Our starting design is a small helical binder that lays its third helix against the target and threads its tail into a groove. The target is an acetyltransferase (GNAT) domain-containing protein from Bacillales. Nothing here is measured: every structure and every effect on binding is a computational prediction.

Target sequence: MPLTTVLITNENVDGCVSLYQQVFNCEPWNESWTNETAGERLRDLVYTPKFFGIMFYEGEMLAGFIAGNCKRTYQGLTYYIAECCVNPEIQGKGYGSKMLKFLEKELKGRGVRSIYLLTATEGLAQTFYEKNGYLVNENRMVMNKSL

Starting binder: VPPAGTRYSPAELARLRDVIDKAEREGYSAETIARHREWLAQLEAGLLSPEEQDETALAIEDLGFAPDR

Folding the sequences together gives this model.
């Protein structure tokens, strides 16, 4: 069955909250998102300038979503993937790859030149994104300080 | 050597196996790992239609869709 798409807006973003909790509160992430904190996280994304996100449905069931924002750079528009996940109850159909391809086509049609995300080095996500044509940027790093 | 019905080379099947092995080391549930190993076994055995083979390979690769947090 083909996926149908709906743009994420401030009116419908709460529909992503349950799936976000279902995915990230379980293995391997084992996070502790409540309805309130997950709702806050996702609504904060929608209120970010140049937000763009897509919900994907198989019939009436939310199959997954991708949410992020465009950023103006001197080289053109880029898109940051802030959050994404696939419904674990509809695995086995390659929906992650299909959703990513759809997003890339939509962003290209909107004049976006590139996409980036943050993930662990040498992890499973690096393998997935490299298979999908993404490259590691070895000229940048993330630096942290605890307060 | 893959069974006569599979469209995937031994190198491609080994890569898919490595994906599942990596997911296991990263803490995916035993149920998820067992399900994906069964899918790989079906792909290796050549028991799937051509469309099912491609969907199965993509499904195994999708284990990495959500970025590490």
């Amino acid at each position: 069955m083909p996926l149908t798409t709906v743009l994420i807006t401030n009116e419908n973003v709460d529909g992503c909250v349950s799936l976000y909790q279902q995915v990230f509160n379980c293995e391997p992430w084992n996070e502790s998102w409540t309805n309130e904190t997950a709702g806050e996280r996702l609504r904060d994304l929608v209120y970010t300038p140049k937000f763009f996100g897509i919900m994907f449905y198989e019939g009436e069931m939310l199959a997954g979503f991708i949410a992020g924002n465009c950023k103006r750079t001197y080289q053109g528009l880029t898109y940051y993937i802030a959050e994404c996940c696939v419904n674990p109850e509809i695995q086995g159909k390659g929906y992650g790859s299909k959703m990513l391809k759809f997003l890339e086509k939509e962003l290209k049609g909107r004049g976006v030149r590139s996409i980036y995300l943050l993930t662990a080095t040498e992890g499973l996500a690096q393998t997935f994104y490299e298979k999908n044509g993404y490259l590691v940027n070895e000229n940048r790093m993330v630096m942290n300080k605890s307060l | 050597v893959p069974p006569a019905g599979t469209r995937y080379s031994p190198a491609e099947l080994a890569r898919l196996r490595d994906v599942i092995d990596k997911a296991e080391r990263e803490g995916y549930s035993a149920e998820t790992i067992a399900r994906h190993r069964e899918w790989l076994a079906q792909l290796e055995a050549g028991l799937l239609s051509p469309e099912e083979q491609d969907e199965t390979a993509l499904a195994i690769e999708d284990l990495g869709f959500a970025p590490d947090r």

The binder's first helix rests on target L124 and T127, and its second reaches target Q91 and G92. D62, on the third, hydrogen-bonds to the backbone of target Y95, G96 and S97. In the tail, F65 sits among hydrophobic side chains and R69 pairs with target E31 and E83. This design is our first reference. Substitutions are always in the binder, and I label target residues as such.

As a result of V19F/E61Y/D62L/P67M, predicted affinity falls sharply. The variant has no reliable pose. Leucine cannot make the hydrogen bonds that D62 offers the start of a target helix, a plausible cost, though the other substitutions may contribute.

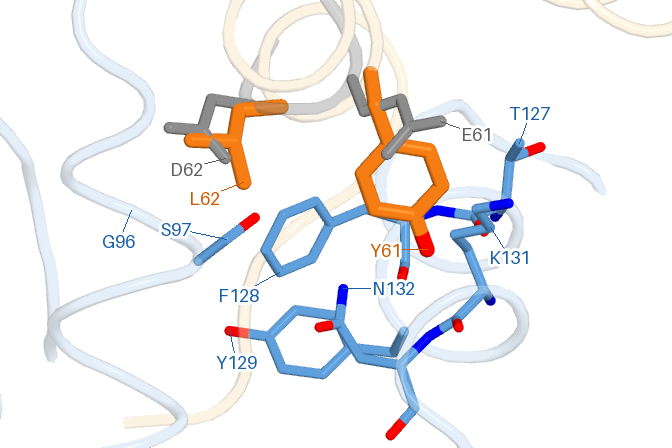
D62L and E61Y laid onto the reference pose near target G96, S97 and K131, with old side chains gray, new ones orange and target residues blue. Here and below, any dashes link polar atoms that lie close in one sampled model; the description keeps to bonds found in a majority of the models.

The outcome of K22R/E26R/Y28W/E61F is a large predicted loss of binding, with no trustworthy placement. K22, E26 and Y28 all lean on target L124, so larger side chains may crowd that patch. Phenylalanine also gives up E61's salt bridge to target K131.

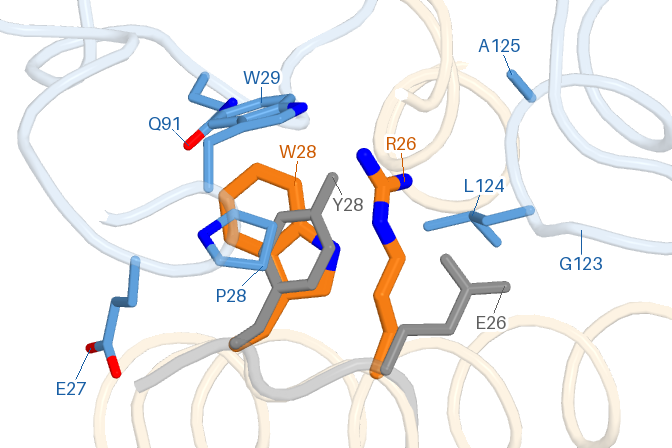
Y28W and E26R near target E27, P28 and L124.

For L58M, the predicted call is no difference. On the third helix, L58 only grazes target G94 and S97. The flexible methionine packs against that serine, apparently too marginal a contact to matter, and we keep the reference.

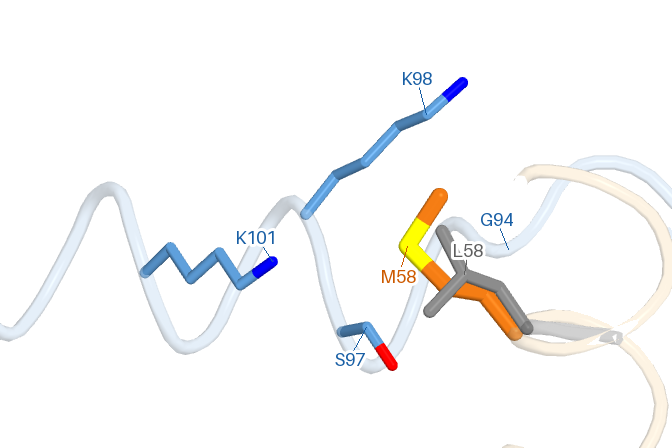
L58M beside target G94, S97 and K98.

With F65A, modelled affinity drops steeply, and no credible pose remains. The phenyl ring fills a pocket that includes target I66, V86, M99 and F128. Alanine would leave it mostly empty, and since this substitution comes alone, we can infer that the ring is an anchor.

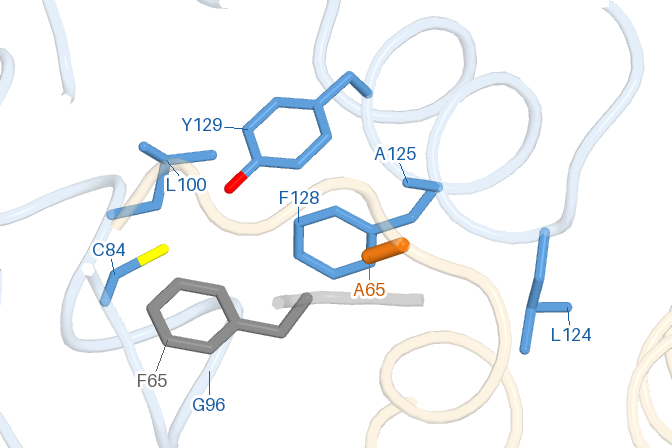
F65A laid onto the reference pose near target C84, G96 and F128.

The outcome of E26Y/D68E/R69F is no real change in predicted binding. F69 loses the arginine's salt bridges and finds no stable partner, while Y26 loses a hydrogen bond to target L124. The longer E68, however, reaches the backbone of target L124 and A125. Gains and losses may cancel, and the reference stays.

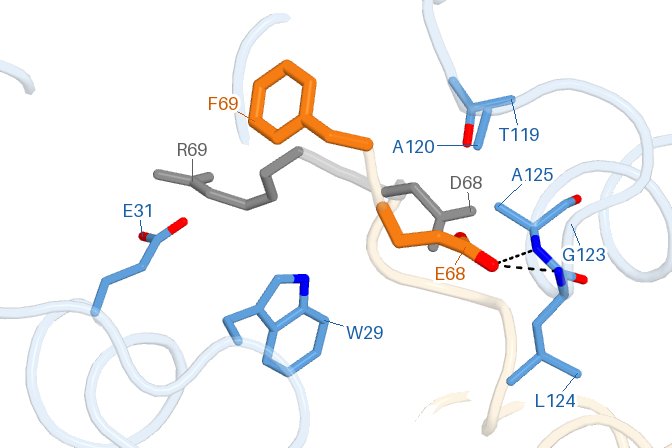
D68E and R69F near target E31, A120 and L124.

For K22L/S29I/L63V/D68K, the computed call is far worse, and the binder's position becomes uncertain. Leucine cannot keep K22's hydrogen bond to target T127, valine shortens L63's reach toward target L124, and lysine reverses a charge in the tail. We cannot separate these effects.

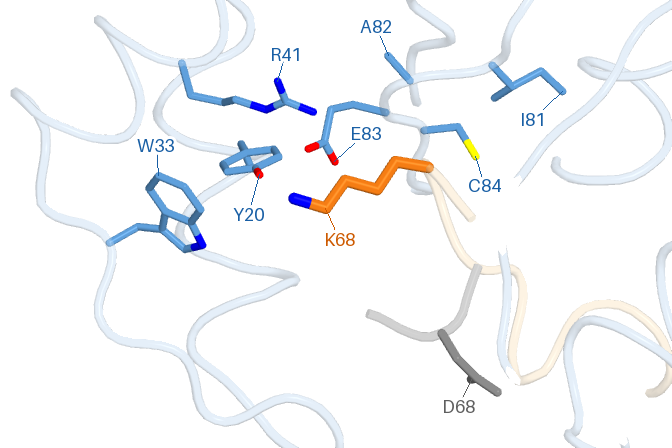
D68K laid onto the reference pose near target R41, A82 and E83.

After R15I, predicted affinity holds. R15, on the first helix, lies near the similarly charged target K131, whereas isoleucine makes no lasting contact. That repulsion seems to cost little, and the substitution is not kept.

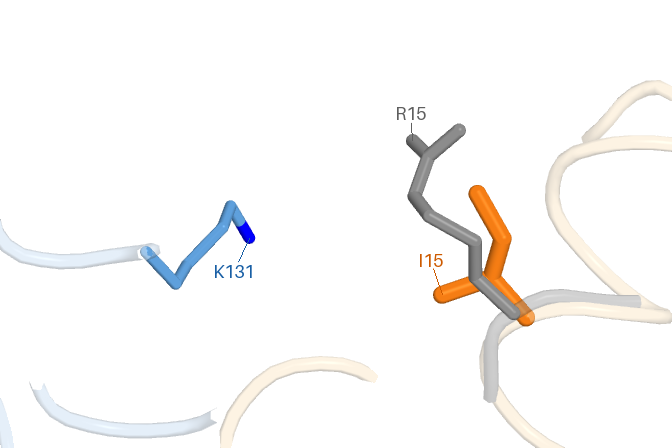
R15I and target K131.

L58Q/A59T/F65N/R69K brings a large loss in modelled binding, with no dependable pose. A small, polar asparagine is a poor match for F65's hydrophobic pocket. This fits the alanine result, although its companions could add to the damage.

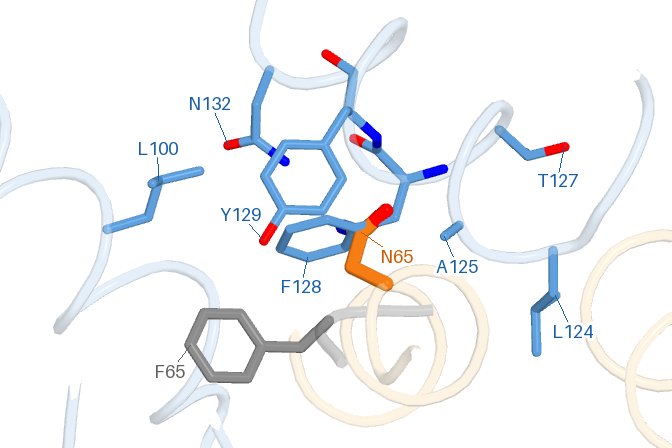
F65N laid onto the reference pose near target L100, F128 and Y129.

S29M/D62M/A66I/R69N is called far worse in the prediction, and it cannot be placed with confidence. Methionine again removes D62's hydrogen-bonding carboxylate, and asparagine cannot form R69's salt bridges. Either could contribute.

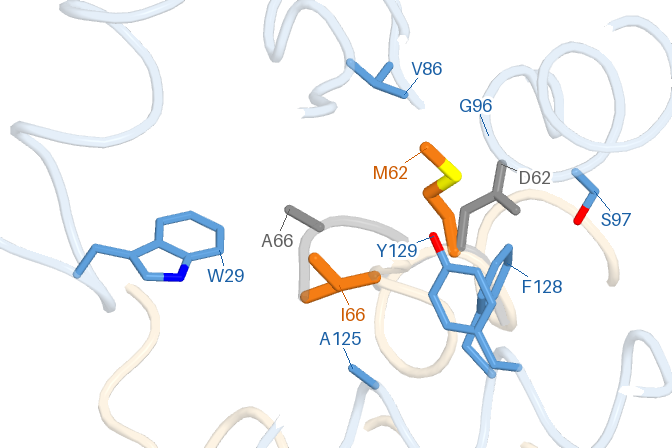
D62M and A66I laid onto the reference pose near target W29, G96 and S97.

As a result of E61Y, predicted affinity increases. This third-helix position gives up its salt bridge to target K131 but still packs against it, and a flat ring may suit the lysine's hydrocarbon stem. The tail shifts too: A66 takes over F65's backbone hydrogen bond to target Y129, and P67 meets target F24 and E83. This variant becomes the reference. Our first variant also carried this tyrosine, so its loss probably involved the other substitutions.

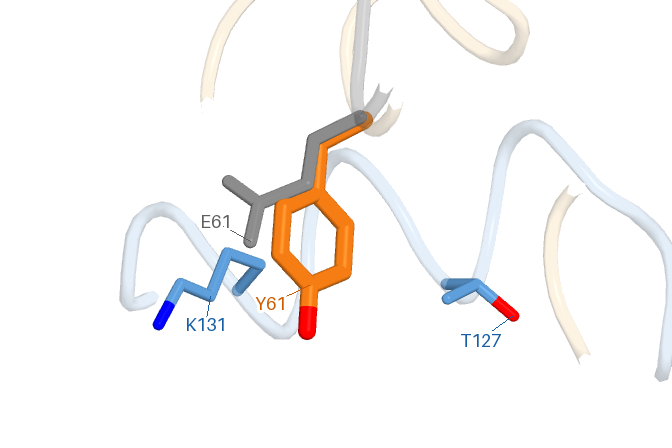
E61Y beside target T127 and K131.

The outcome of R35L/A59W/Y61F is a steep loss of predicted binding, leaving no convincing pose. Leucine forfeits R35's hydrogen bond to target Q91, and tryptophan may be too bulky where A59 lies against target G92. We cannot tell whether losing the tyrosine's hydroxyl matters.

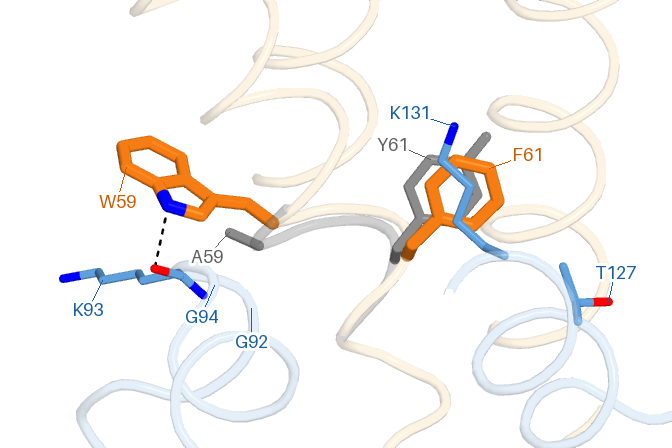
A59W and Y61F near target G92, K93 and K131.

For E26H/G27S/L58K/A66K, the modelled call is much worse, with the pose unresolved. Lysine brings a charge to where A66 packs on target W29, and K58 may be repelled by target K98. Both explanations are conjecture.

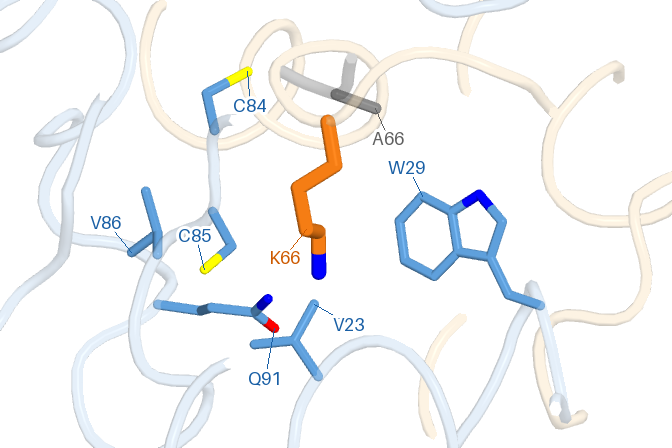
A66K near target W29, C84 and V86.

With E26D/E55A/L58Q/R69H, expected affinity decreases, and the reference stands. The shorter D26 loses the hydrogen bond to target L124, and A55 loses the salt bridge to target K98. H69 still reaches target E31 and E83, but through hydrogen bonds in place of salt bridges. Weaker polar pairing overall may explain the decline.

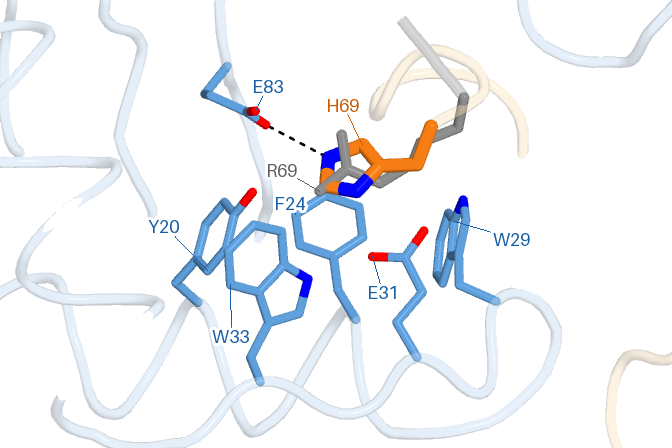
R69H among target Y20, W29, E31 and E83.

K22R/R35P/L63A ends in a large predicted loss of binding, without a reliable arrangement of the two chains. Proline may distort the second helix as well as removing the bond to target Q91, while alanine strips away L63's packing on target L124.

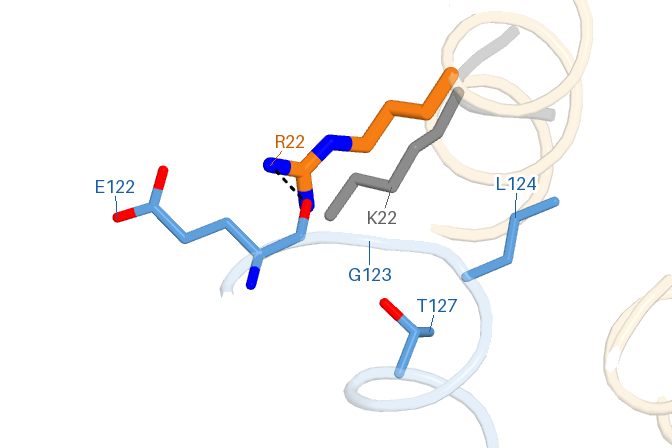
K22R near target L124 and T127.

For Y61H/P67D/R69Y, the predicted call is far worse, and no clear pose emerges. Aspartate puts a negative charge where P67 packs on target F24, C84 and the acidic E83, just as the positive R69 disappears. Repulsion is a reasonable guess, though histidine also replaces the helpful tyrosine.

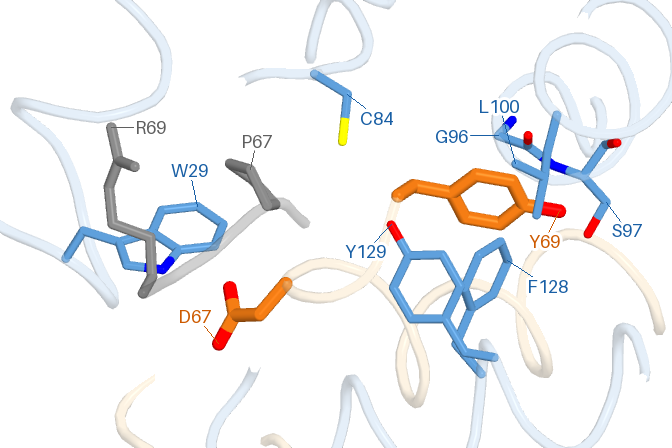
R69Y and P67D laid onto the reference pose near target W29, C84 and F128.

As a result of Y28F/A59S/P67V, computed affinity rises. F28, in the loop after the first helix, adds packing on target W29. S59 stays small while adding hydrogen bonds to the backbone of the target's G92–G94 loop. V67 trades target F24 for I81, L117 and Y129, surroundings that suit a branched hydrophobic side chain. The credit cannot be divided, and all three enter the reference.

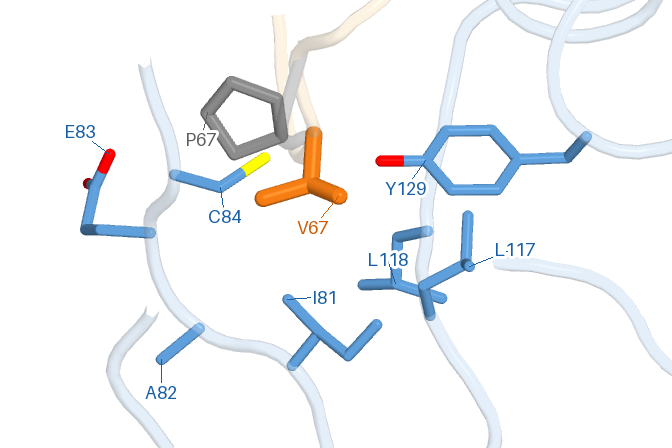
P67V among target I81, C84, L117 and Y129.

The outcome of E55R/D62H/A66R/D68W is a heavy loss in predicted binding, with no secure placement. Arginine turns E55's attraction to target K98 into likely repulsion, histidine replaces D62's carboxylate, and the tail gains considerable bulk. Any of these could be responsible.

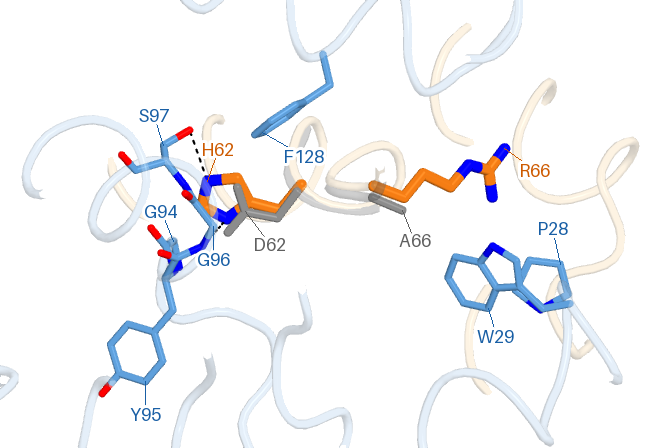
D62H and A66R near target W29, G96 and S97.

For A30L/T56L/A66W/D68N, the predicted call is better. W66 spreads over target F24, W29, A120 and A125, suggesting that alanine left hydrophobic space unfilled. N68 keeps its backbone bond to target L118 and adds hydrogen bonds to target Y80 and the A82 backbone. L56 packs on target G92, while L30 has no steady contact. No single substitution can claim the gain, and all are carried forward.

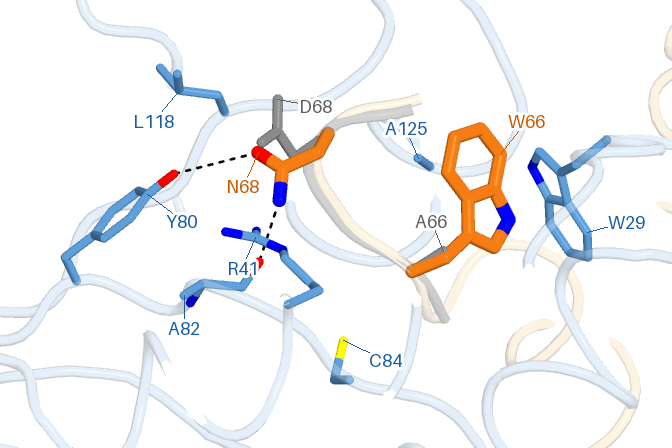
A66W and D68N near target W29, Y80, A82 and A125.

That variant is the best overall. It carries Y28F/A30L/T56L/A59S/E61Y/A66W/P67V/D68N, has a confidently modelled interface, and is predicted to bind far better than the start.

Final binder: VPPAGTRYSPAELARLRDVIDKAEREGFSLETIARHREWLAQLEAGLLSPEEQDELALSIYDLGFWVNR

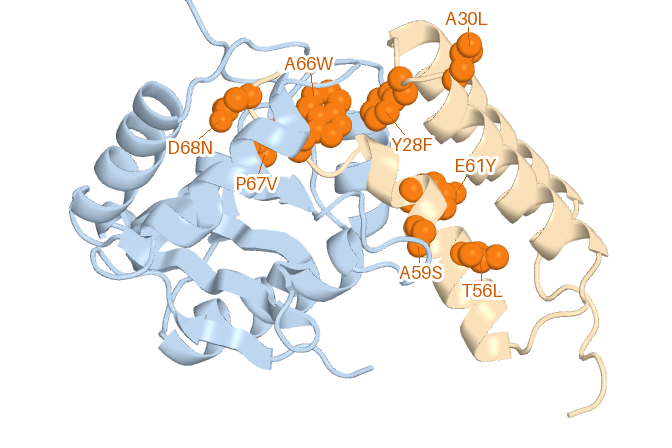
The final complex, with the target pale blue, the binder pale orange and side chains that differ from the start as orange spheres.

So what does this target want? The predictions favor a tail that fills its groove, above all with phenylalanine at binder position 65. They also favor tryptophan at 66, valine at 67 and a neutral hydrogen-bonding asparagine at 68, though these arrive in groups. R69 complements target E31 and E83, but other changes can apparently offset its loss.

On the binder's third helix, the predictions favor tyrosine at 61 against target K131, aspartate at 62 for the backbone of target Y95–S97, a small serine at 59, and glutamate at 55 opposite target K98. Binder K22, E26, F28 and L63 cover the patch around target L124, while R35 and W39 hold target Q91. Binder positions 15 and 58 tolerate the single substitutions tried.

The clearest thing to avoid is shrinking F65. With less certainty, since these changes never come alone, the predictions also disfavor replacing D62, putting bulk at 59, and placing charges at 66 or 67.